# Nanobody swaps against an Odoribacteraceae HEAT repeat domain-containing protein

Target, the HEAT repeat domain-containing protein: MTTMENKEDILKKLGSEEIQLRQEALAAVKNEGDITIVPALLDILTTAKDHKTTEELVNLLADIKDNAFPQIVIDRIRTTTETIPKSRLLRLCWESALDFSPYIVLFAELTLQEDFIVALEASTAIENIHRIDEEKRTAAIRILKQGSPSEEKQFLIDNALHFLTNYTEED

Starting nanobody, numbered sequentially along the chain: EVQLQASGGGLVQAGGSLRLSCAASRSVSIILLEGWYRQAPGKQRELVASIRRRGNIYYPDSVKGRFAISRDNAENTVYLQMNSLKPEDTAVYYCNTFVSSEPAFWGQGTQVTVSS

Predicted starting complex, target first:
């Protein structure tokens, strides 16, 4: 597990403009599997200005296998108000192999309530879930049926409703 | 910018078939949803088929069993096979593509006219 000083060194390298130092830091995080660095990685993901850094962080974070990871991402989504940062966090919910099914009602709410870019990612997260609890499926359907005045969002809502109403565990 | 080109429309007799194509001008990175819409004069656009990133497909009841959407990733092309066409299928057909964290891409429409 990463020590506090090693963690600080990794974060400095991740912020470096030197590609080799960033690559070293990414490798160190991947090999150590230390969940405590995740909040700092999410800070970098949500503030990154360039596509390459964003893709590298998504790939790294999506490979995390610690089952504490989904809740950490979800907690950050709930406190993130800006559209692009929130969409990046939601992308993790469908890129990760970990179980985000407990949060399907949240994804339905975000699909309904948020700007199109966020709604697109949230609806993708819904459709990525392989096993859906029946009670949560019903609640998500109820939420999405409220609809949206936005034609493009209603399209996403219709697709998510179709998925949920025709859901089987073998999808 | 990515451009989508819808093609394959035309005039066909009721009961006939058409195959629409939607080709992207270049590779598009992370596609989340691709769809076909249609719009008849004086009507709202309506979804007639969609295919999601993991292959989940949707059809409204009006075309289910008659239309089939498919994807050729090597050619960056999405197809809509339309069978057992009816006069009420007459419309301009549009395709669209939704990618991660970007606005939707819409193709130019292609006219489908089904004579009785």
């Amino acid at each position: 597990m990463t020590t506090m000083e090693n963690k600080e060194d990794i974060l400095k390298k991740l912020g470096s403009e030197e590609i080799q130092l960033r690559q070293e830091a990414l490798a160190a995080v991947k090999n150590e599997g230390d969940i405590t660095i995740v909040p700092a990685l999410l800070d970098i993901l949500t503030t990154a200005k360039d596509h390459k850094t964003t893709e590298e962080l998504v790939n790294l974070l999506a490979d995390i296998k610690d089952n504490a990871f989904p809740q950490i991402v979800i907690d950050r989504i709930r406190t993130t108000t800006e559209t692009i940062p929130k969409s990046r966090l939601l992308r993790l919910c469908w890129e990760s192999a970990l179980d985000f099914s407990p949060y399907i009602v949240l994804f339905a709410e975000l699909t309904l309530q948020e700007d199109f870019i966020v709604a697109l990612e949230a609806s993708t997260a819904i459709e990525n879930i392989h096993r859906i609890d029946e009670e949560k499926r019903t609640a998500a359907i109820r939420i999405l049926k409220q609809g949206s005045p936005s034609e493009e969002k209603q399209f996403l809502i219709d697709n998510a409703l179709h998925f949920l109403t025709n859901y089987t565990e073998e999808d | 910018e990515v451009q989508l080109q819808a093609s394959g429309g035309g005039l066909v007799q009721a009961g006939g078939s058409l195959r629409l194509s939607c080709a992207a001008s270049r590779s598009v990175s992370i596609i989340l949803l691709e769809g076909w819409y249609r719009q008849a004069p004086g009507k709202q656009r309506e979804l007639v088929a969609s295919i999601r990133r993991r292959g989940n497909i949707y059809y409204p009841d009006s075309v289910k069993g008659r239309f089939a959407i498919s994807r050729d990733n090597a050619e960056n092309t999405v197809y809509l096979q339309m069978n057992s066409l009816k006069p009420e299928d007459t419309a301009v057909y549009y395709c669209n593509t939704f990618v991660s964290s970007e606005p939707a891409f819409w193709g130019q429409g292609t006219q489908v006219t089904v004579s009785s």

All structures and outcomes below were computed, and none was confirmed by experiment.

## 1. Binder position 58

The CDR2 swap p.Tyr58Arg was predicted to impair binding severely. Tyr58 had only grazed target Asn159, and the variant could not be placed reliably. So faint a contact did not explain the loss, and the starting design remained the incumbent.

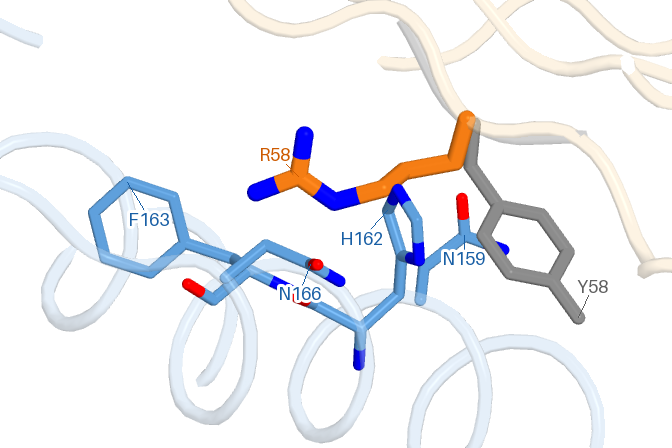
p.Tyr58Arg overlaid on the earlier pose near target Asn159, His162 and Phe163, with the old side chain gray, the new orange and target residues blue. In every panel, a dashed line is a polar contact in that particular model; the text goes by what most predictions agree on, which may be fewer bonds.

## 2. Binder position 100

In CDR3, p.Ser100Tyr underperformed badly in silico and was dropped. Ser100 had hydrogen-bonded to target Glu121, whereas tyrosine yielded no dependable binding mode. Its ring may have been too large for a site that suited a short hydroxyl.

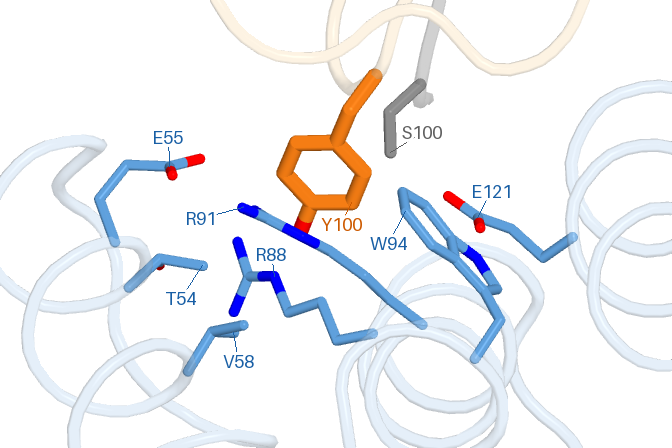
p.Ser100Tyr with target Arg91, Trp94 and Glu121.

## 3. Binder positions 58, 59, 100 and 101

Together, p.Tyr58Leu, p.Tyr59Lys, p.Ser100Arg and p.Ser101Gly were predicted to be very harmful and were discarded. The CDR2 tyrosines had made little or no contact, but both serines had hydrogen-bonded to target Glu121, and Ser101 also to target Ser87. Removing those hydroxyls might explain why no credible complex emerged, although no swap was isolated.

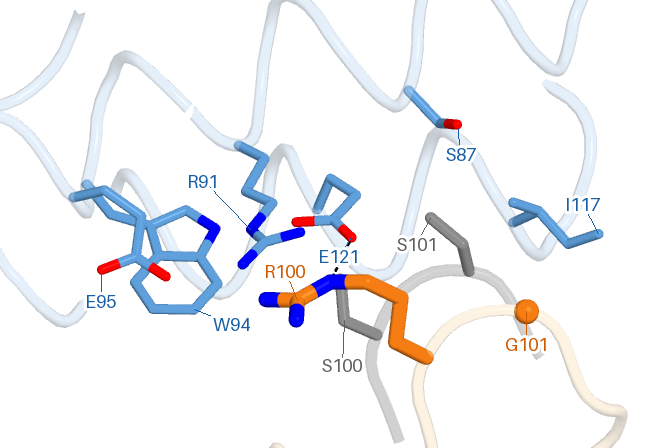
p.Ser100Arg and p.Ser101Gly with target Ser87, Arg91 and Glu121.

## 4. Binder positions 32, 56, 57 and 102

The combination of p.Leu32Trp, p.Asn56Lys, p.Ile57Tyr and p.Glu102Trp underperformed by a wide margin in silico and was rejected. Leu32 in CDR1 had nestled against target Trp94, Leu120 and Thr124, while the other three had been peripheral at most. The variant's placement was uncertain, and crowding by tryptophan at 32 was one possible cause.

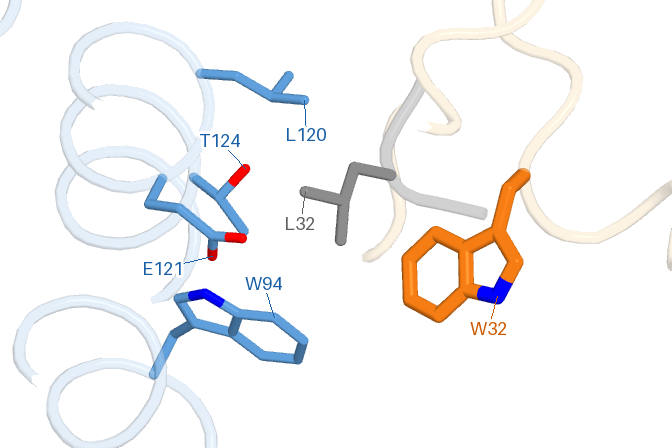
p.Leu32Trp overlaid on the earlier pose with target Trp94, Leu120 and Thr124.

## 5. Binder positions 96 and 98

Pairing p.Asn96Phe with p.Phe98Val in CDR3 was predicted to impair binding, so the incumbent stood. Asn96 had lacked a consistent contact, while Phe98 had covered target Phe116 and Leu120. No reliable pose emerged. Valine may have been too short for that hydrophobic patch, or the new ring at 96 may have disturbed the loop's base.

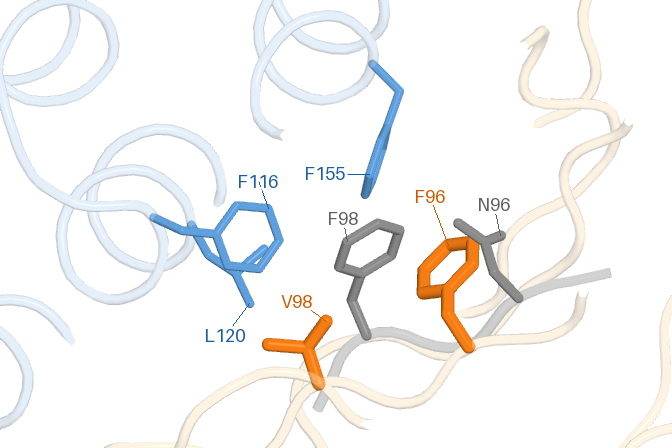
p.Phe98Val and p.Asn96Phe with target Phe116, Leu120 and Phe155.

## 6. Binder position 30

The CDR1 swap p.Ile30His was predicted to be helpful, and the variant became the incumbent. Ile30 had rested on target Trp94, whereas histidine lay against target Arg91 and hydrogen-bonded to it and to target Glu95. An imidazole can both donate and accept hydrogen bonds, which probably suited these oppositely charged neighbors.

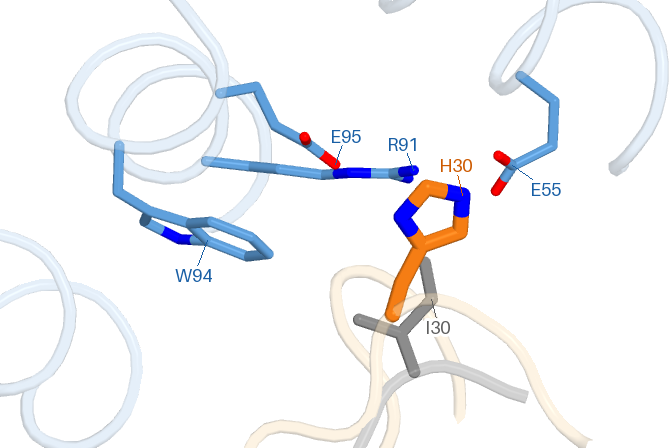
p.Ile30His with target Arg91, Trp94 and Glu95.

## 7. Binder positions 54 and 102

With p.Arg54Asn in CDR2 and p.Glu102His in CDR3, the design outperformed the incumbent in silico and replaced it. Arg54 had hydrogen-bonded to target His130 and the backbone of target Asn128; asparagine instead leaned on target Glu127, and binder Arg53 lost its bond to Asn128. Glu102 had hydrogen-bonded to target His51 but sat near the negative charge of target Glu55. Histidine still touched His51 without that repulsion, a plausible but unisolated source of the gain.

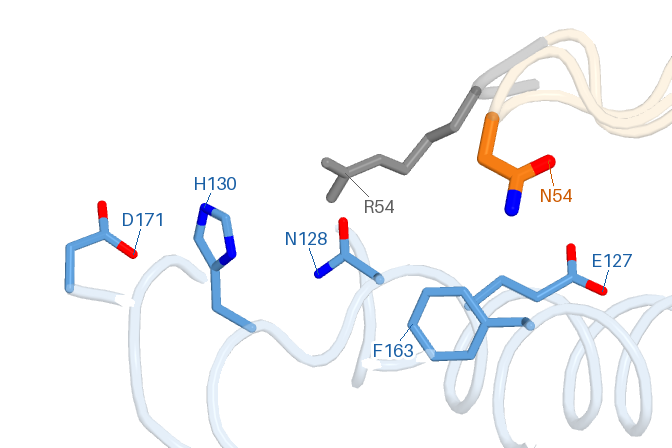
p.Arg54Asn with target Glu127, Asn128 and His130.

## 8. Binder positions 52, 58, 98 and 100

Introducing p.Arg52Lys, p.Tyr58Asn, p.Phe98Tyr and p.Ser100Thr was predicted to be strongly harmful, and none was kept. Lys52 preserved the salt bridge to target Glu127, but the binder shifted. Asn58 met target Asn159 instead of Phe155, Tyr98 lost target Leu120, and Thr100 gave up the bond to target Glu121. Binder His30 also lost target Glu95, and binder Leu32 left target Trp94 and Thr124. Even conservative swaps had together unsettled the interface.

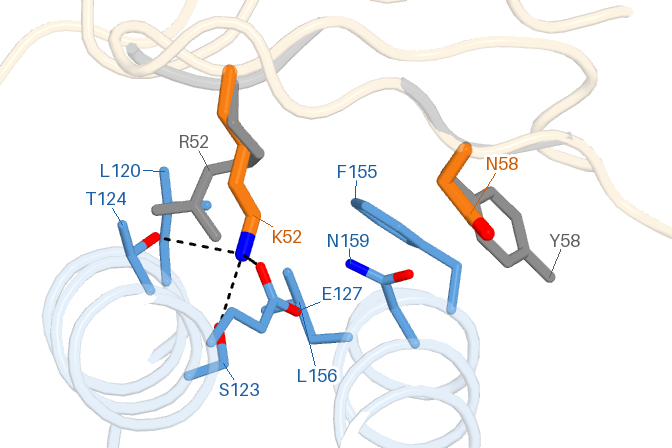
p.Arg52Lys and p.Tyr58Asn with target Glu127, Phe155 and Asn159, the old binder overlaid on the new pose.

## 9. Binder positions 32, 33, 52 and 54

A variant carrying p.Leu32Val, p.Leu33Ile, p.Arg52Ser and p.Asn54Leu underperformed in silico and was set aside. Val32 no longer reached target Glu121, Ile33 retained target Phe155, and Leu54 moved from target Glu127 to Asn128. Ser52 reduced the Glu127 salt bridge to a hydrogen bond and lost target Ser123, Thr124 and Asn159. Shorter side chains at 32 and 52 may have left the interface underfilled.

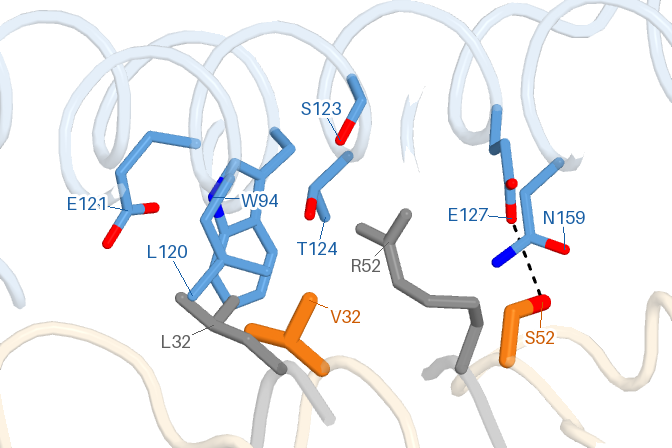
p.Leu32Val and p.Arg52Ser with target Trp94, Glu121 and Glu127.

## 10. Binder position 100

On its own, p.Ser100Arg was predicted to impair binding sharply, leaving the incumbent unchanged. Ser100 had fitted against target Arg91 and Trp94 while bonding to target Glu121; arginine gave no trustworthy pose. Although it could in principle pair with glutamate, it probably lacked room, like tyrosine in step 2, and may also have been repelled by Arg91.

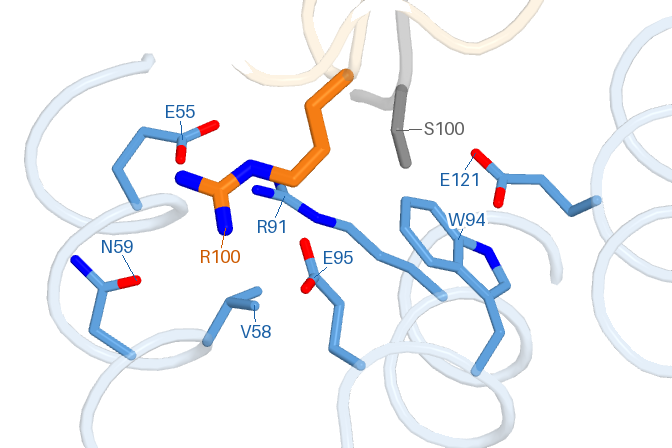
p.Ser100Arg overlaid on the earlier pose with target Arg91, Trp94 and Glu121.

## 11. Binder positions 32 and 101

The pair p.Leu32Gly and p.Ser101Tyr underperformed heavily in silico and was abandoned. Glycine kept just a trace of leucine's contacts, at target Leu120, and tyrosine lost the serine's hydrogen bond to target Arg91 without finding another partner. The binder moved, parting its Ser100 from target Arg91 and Trp94. A new salt bridge from framework Arg45 to target Glu151 evidently did not compensate.

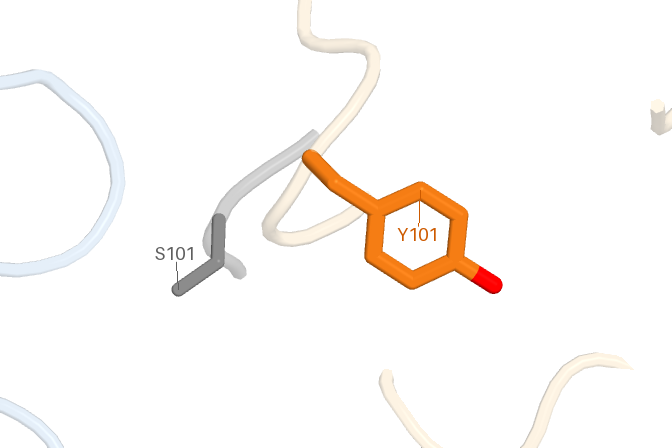
p.Ser101Tyr, the old binder overlaid on the new pose, with no target residue near enough to draw.

## 12. Binder positions 58 and 101

Combined, p.Tyr58Asn and p.Ser101Ala were predicted to improve binding and were carried forward. Asn58 retained the tyrosine's contact with target Phe155 and added a hydrogen bond to target Asn159. Ala101 surrendered the bond to target Arg91 but settled against target Arg88, its backbone bonding to target Glu121. The hydroxyl at 101 therefore appeared dispensable. Asn58 had also featured in step 8, suggesting that the other swaps there, or their combination with it, had caused that loss.

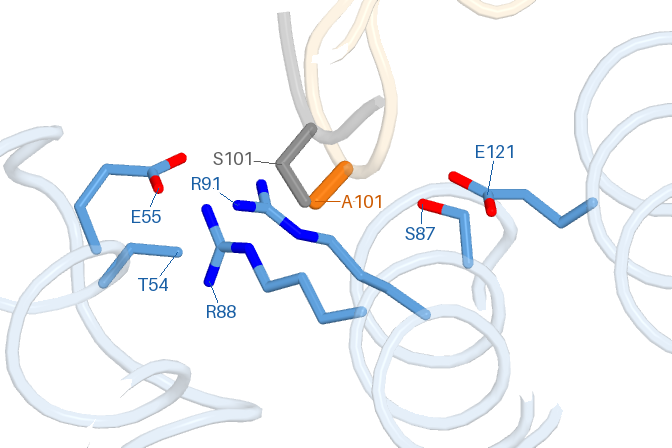
p.Ser101Ala with target Arg88, Arg91 and Glu121.

## 13. Binder position 52

The CDR2 swap p.Arg52Leu was predicted to be harmless but offered no clear gain, so arginine stayed. Leucine forfeited the salt bridge to target Glu127 and hydrogen bonds to target Ser123 and Asn159, lying instead against target Phe155 and Asn159. Meanwhile, binder Leu33 reached target Phe116 and binder Asn56 bonded to Asn159. The new contacts apparently offset the loss of the salt bridge and bonds.

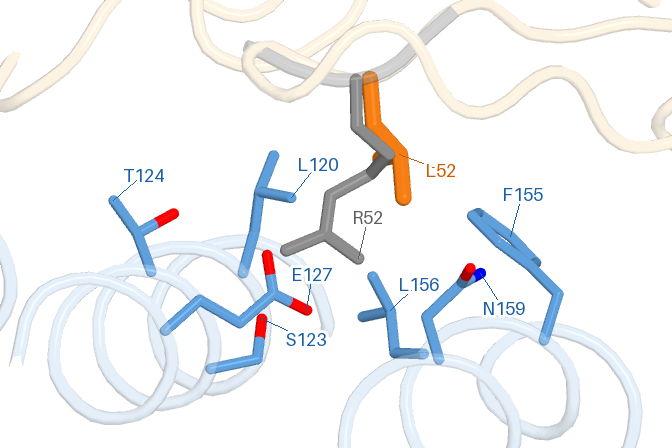
p.Arg52Leu with target Ser123, Glu127, Phe155 and Asn159.

## 14. Binder positions 57, 98, 103 and 104

The set p.Ile57Thr, p.Phe98Ile, p.Pro103Gly and p.Ala104Glu outperformed the incumbent in silico and took its place. Position 57 still had no stable partner. Ile98 matched phenylalanine's contacts with target Phe116, Ile117 and Leu120, so a ring appeared unnecessary. Gly103 largely released target Ile84, while Glu104 newly met target Ile117. Binder Asn58 lost its bond to target Asn159, but the backbone of binder Ala101 gained one to target Arg88. Glycine may have let CDR3 settle closer, though no swap could be credited alone.

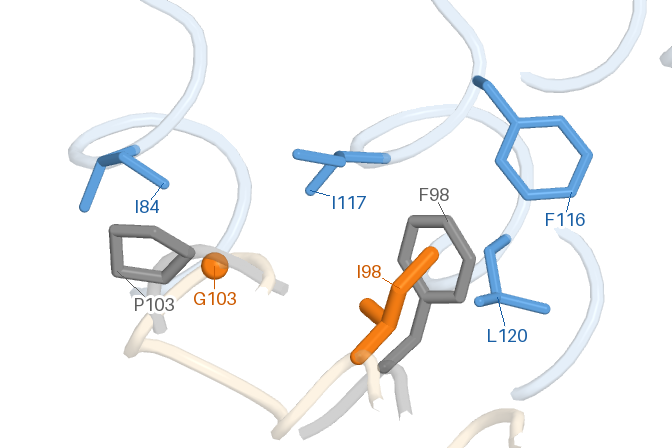
p.Phe98Ile and p.Pro103Gly with target Ile84, Phe116, Ile117 and Leu120.

## 15. Binder positions 30 and 32

In CDR1, p.His30Ala with p.Leu32Phe was predicted to be highly harmful and was not adopted. The resulting complex was too uncertain to interpret. Alanine could not reproduce histidine's bonds to target Arg91 and Glu95, and phenylalanine may have overfilled leucine's place among target Trp94, Leu120, Glu121 and Thr124.

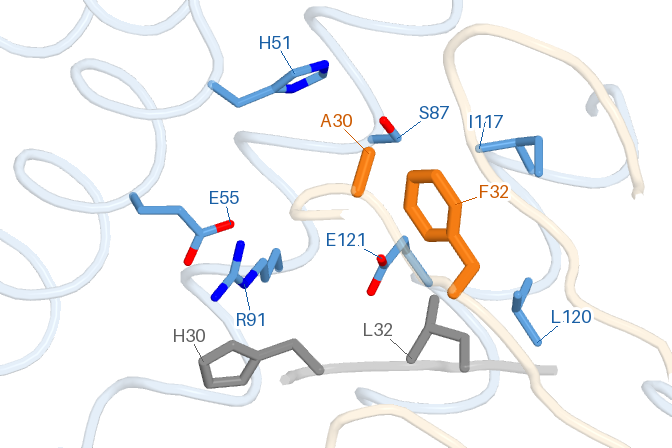
p.Leu32Phe and p.His30Ala with target Arg91, Leu120 and Glu121.

## Final design and target preferences

The best design, from step 14, far outperformed the start in silico and had a confidently modelled interface.

Final nanobody: EVQLQASGGGLVQAGGSLRLSCAASRSVSHILLEGWYRQAPGKQRELVASIRRNGNTNYPDSVKGRFAISRDNAENTVYLQMNSLKPEDTAVYYCNTIVSAHGEFWGQGTQVTVSS

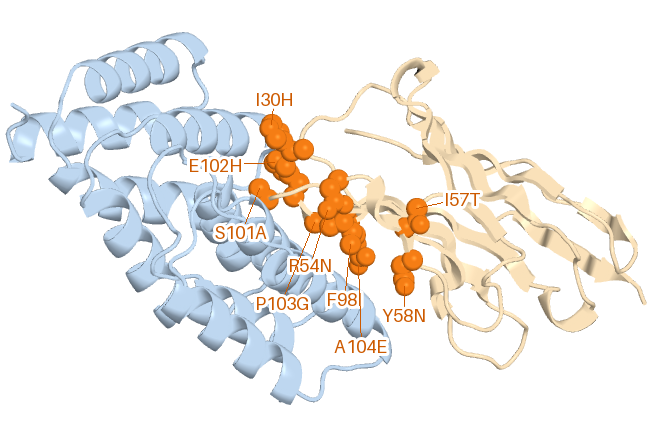
The whole final complex, with the target pale blue, the binder pale orange and side chains differing from the start as orange spheres.

The predictions favored medium-sized aliphatic side chains at binder positions 32, 33 and 98, covering target Trp94, Phe116, Ile117, Leu120 and Phe155. Around this hydrophobic core they favored histidine at binder position 30, bonding to target Arg91 and Glu95, and histidine at 102 beside target His51 and Glu55. Small residues suited binder positions 100 and 101, where serine and alanine engaged target Arg88, Arg91 and Glu121. Binder position 52 accepted either arginine, pairing with target Glu127, or leucine, contacting target Phe155.

The clearest swaps to avoid were tyrosine or arginine at binder position 100 and arginine at 58, each strongly disfavored alone. On weaker evidence from combined swaps, the predictions also argued against enlarging or shrinking binder Leu32, adding bulk at 101, and placing an acidic residue near target Glu55.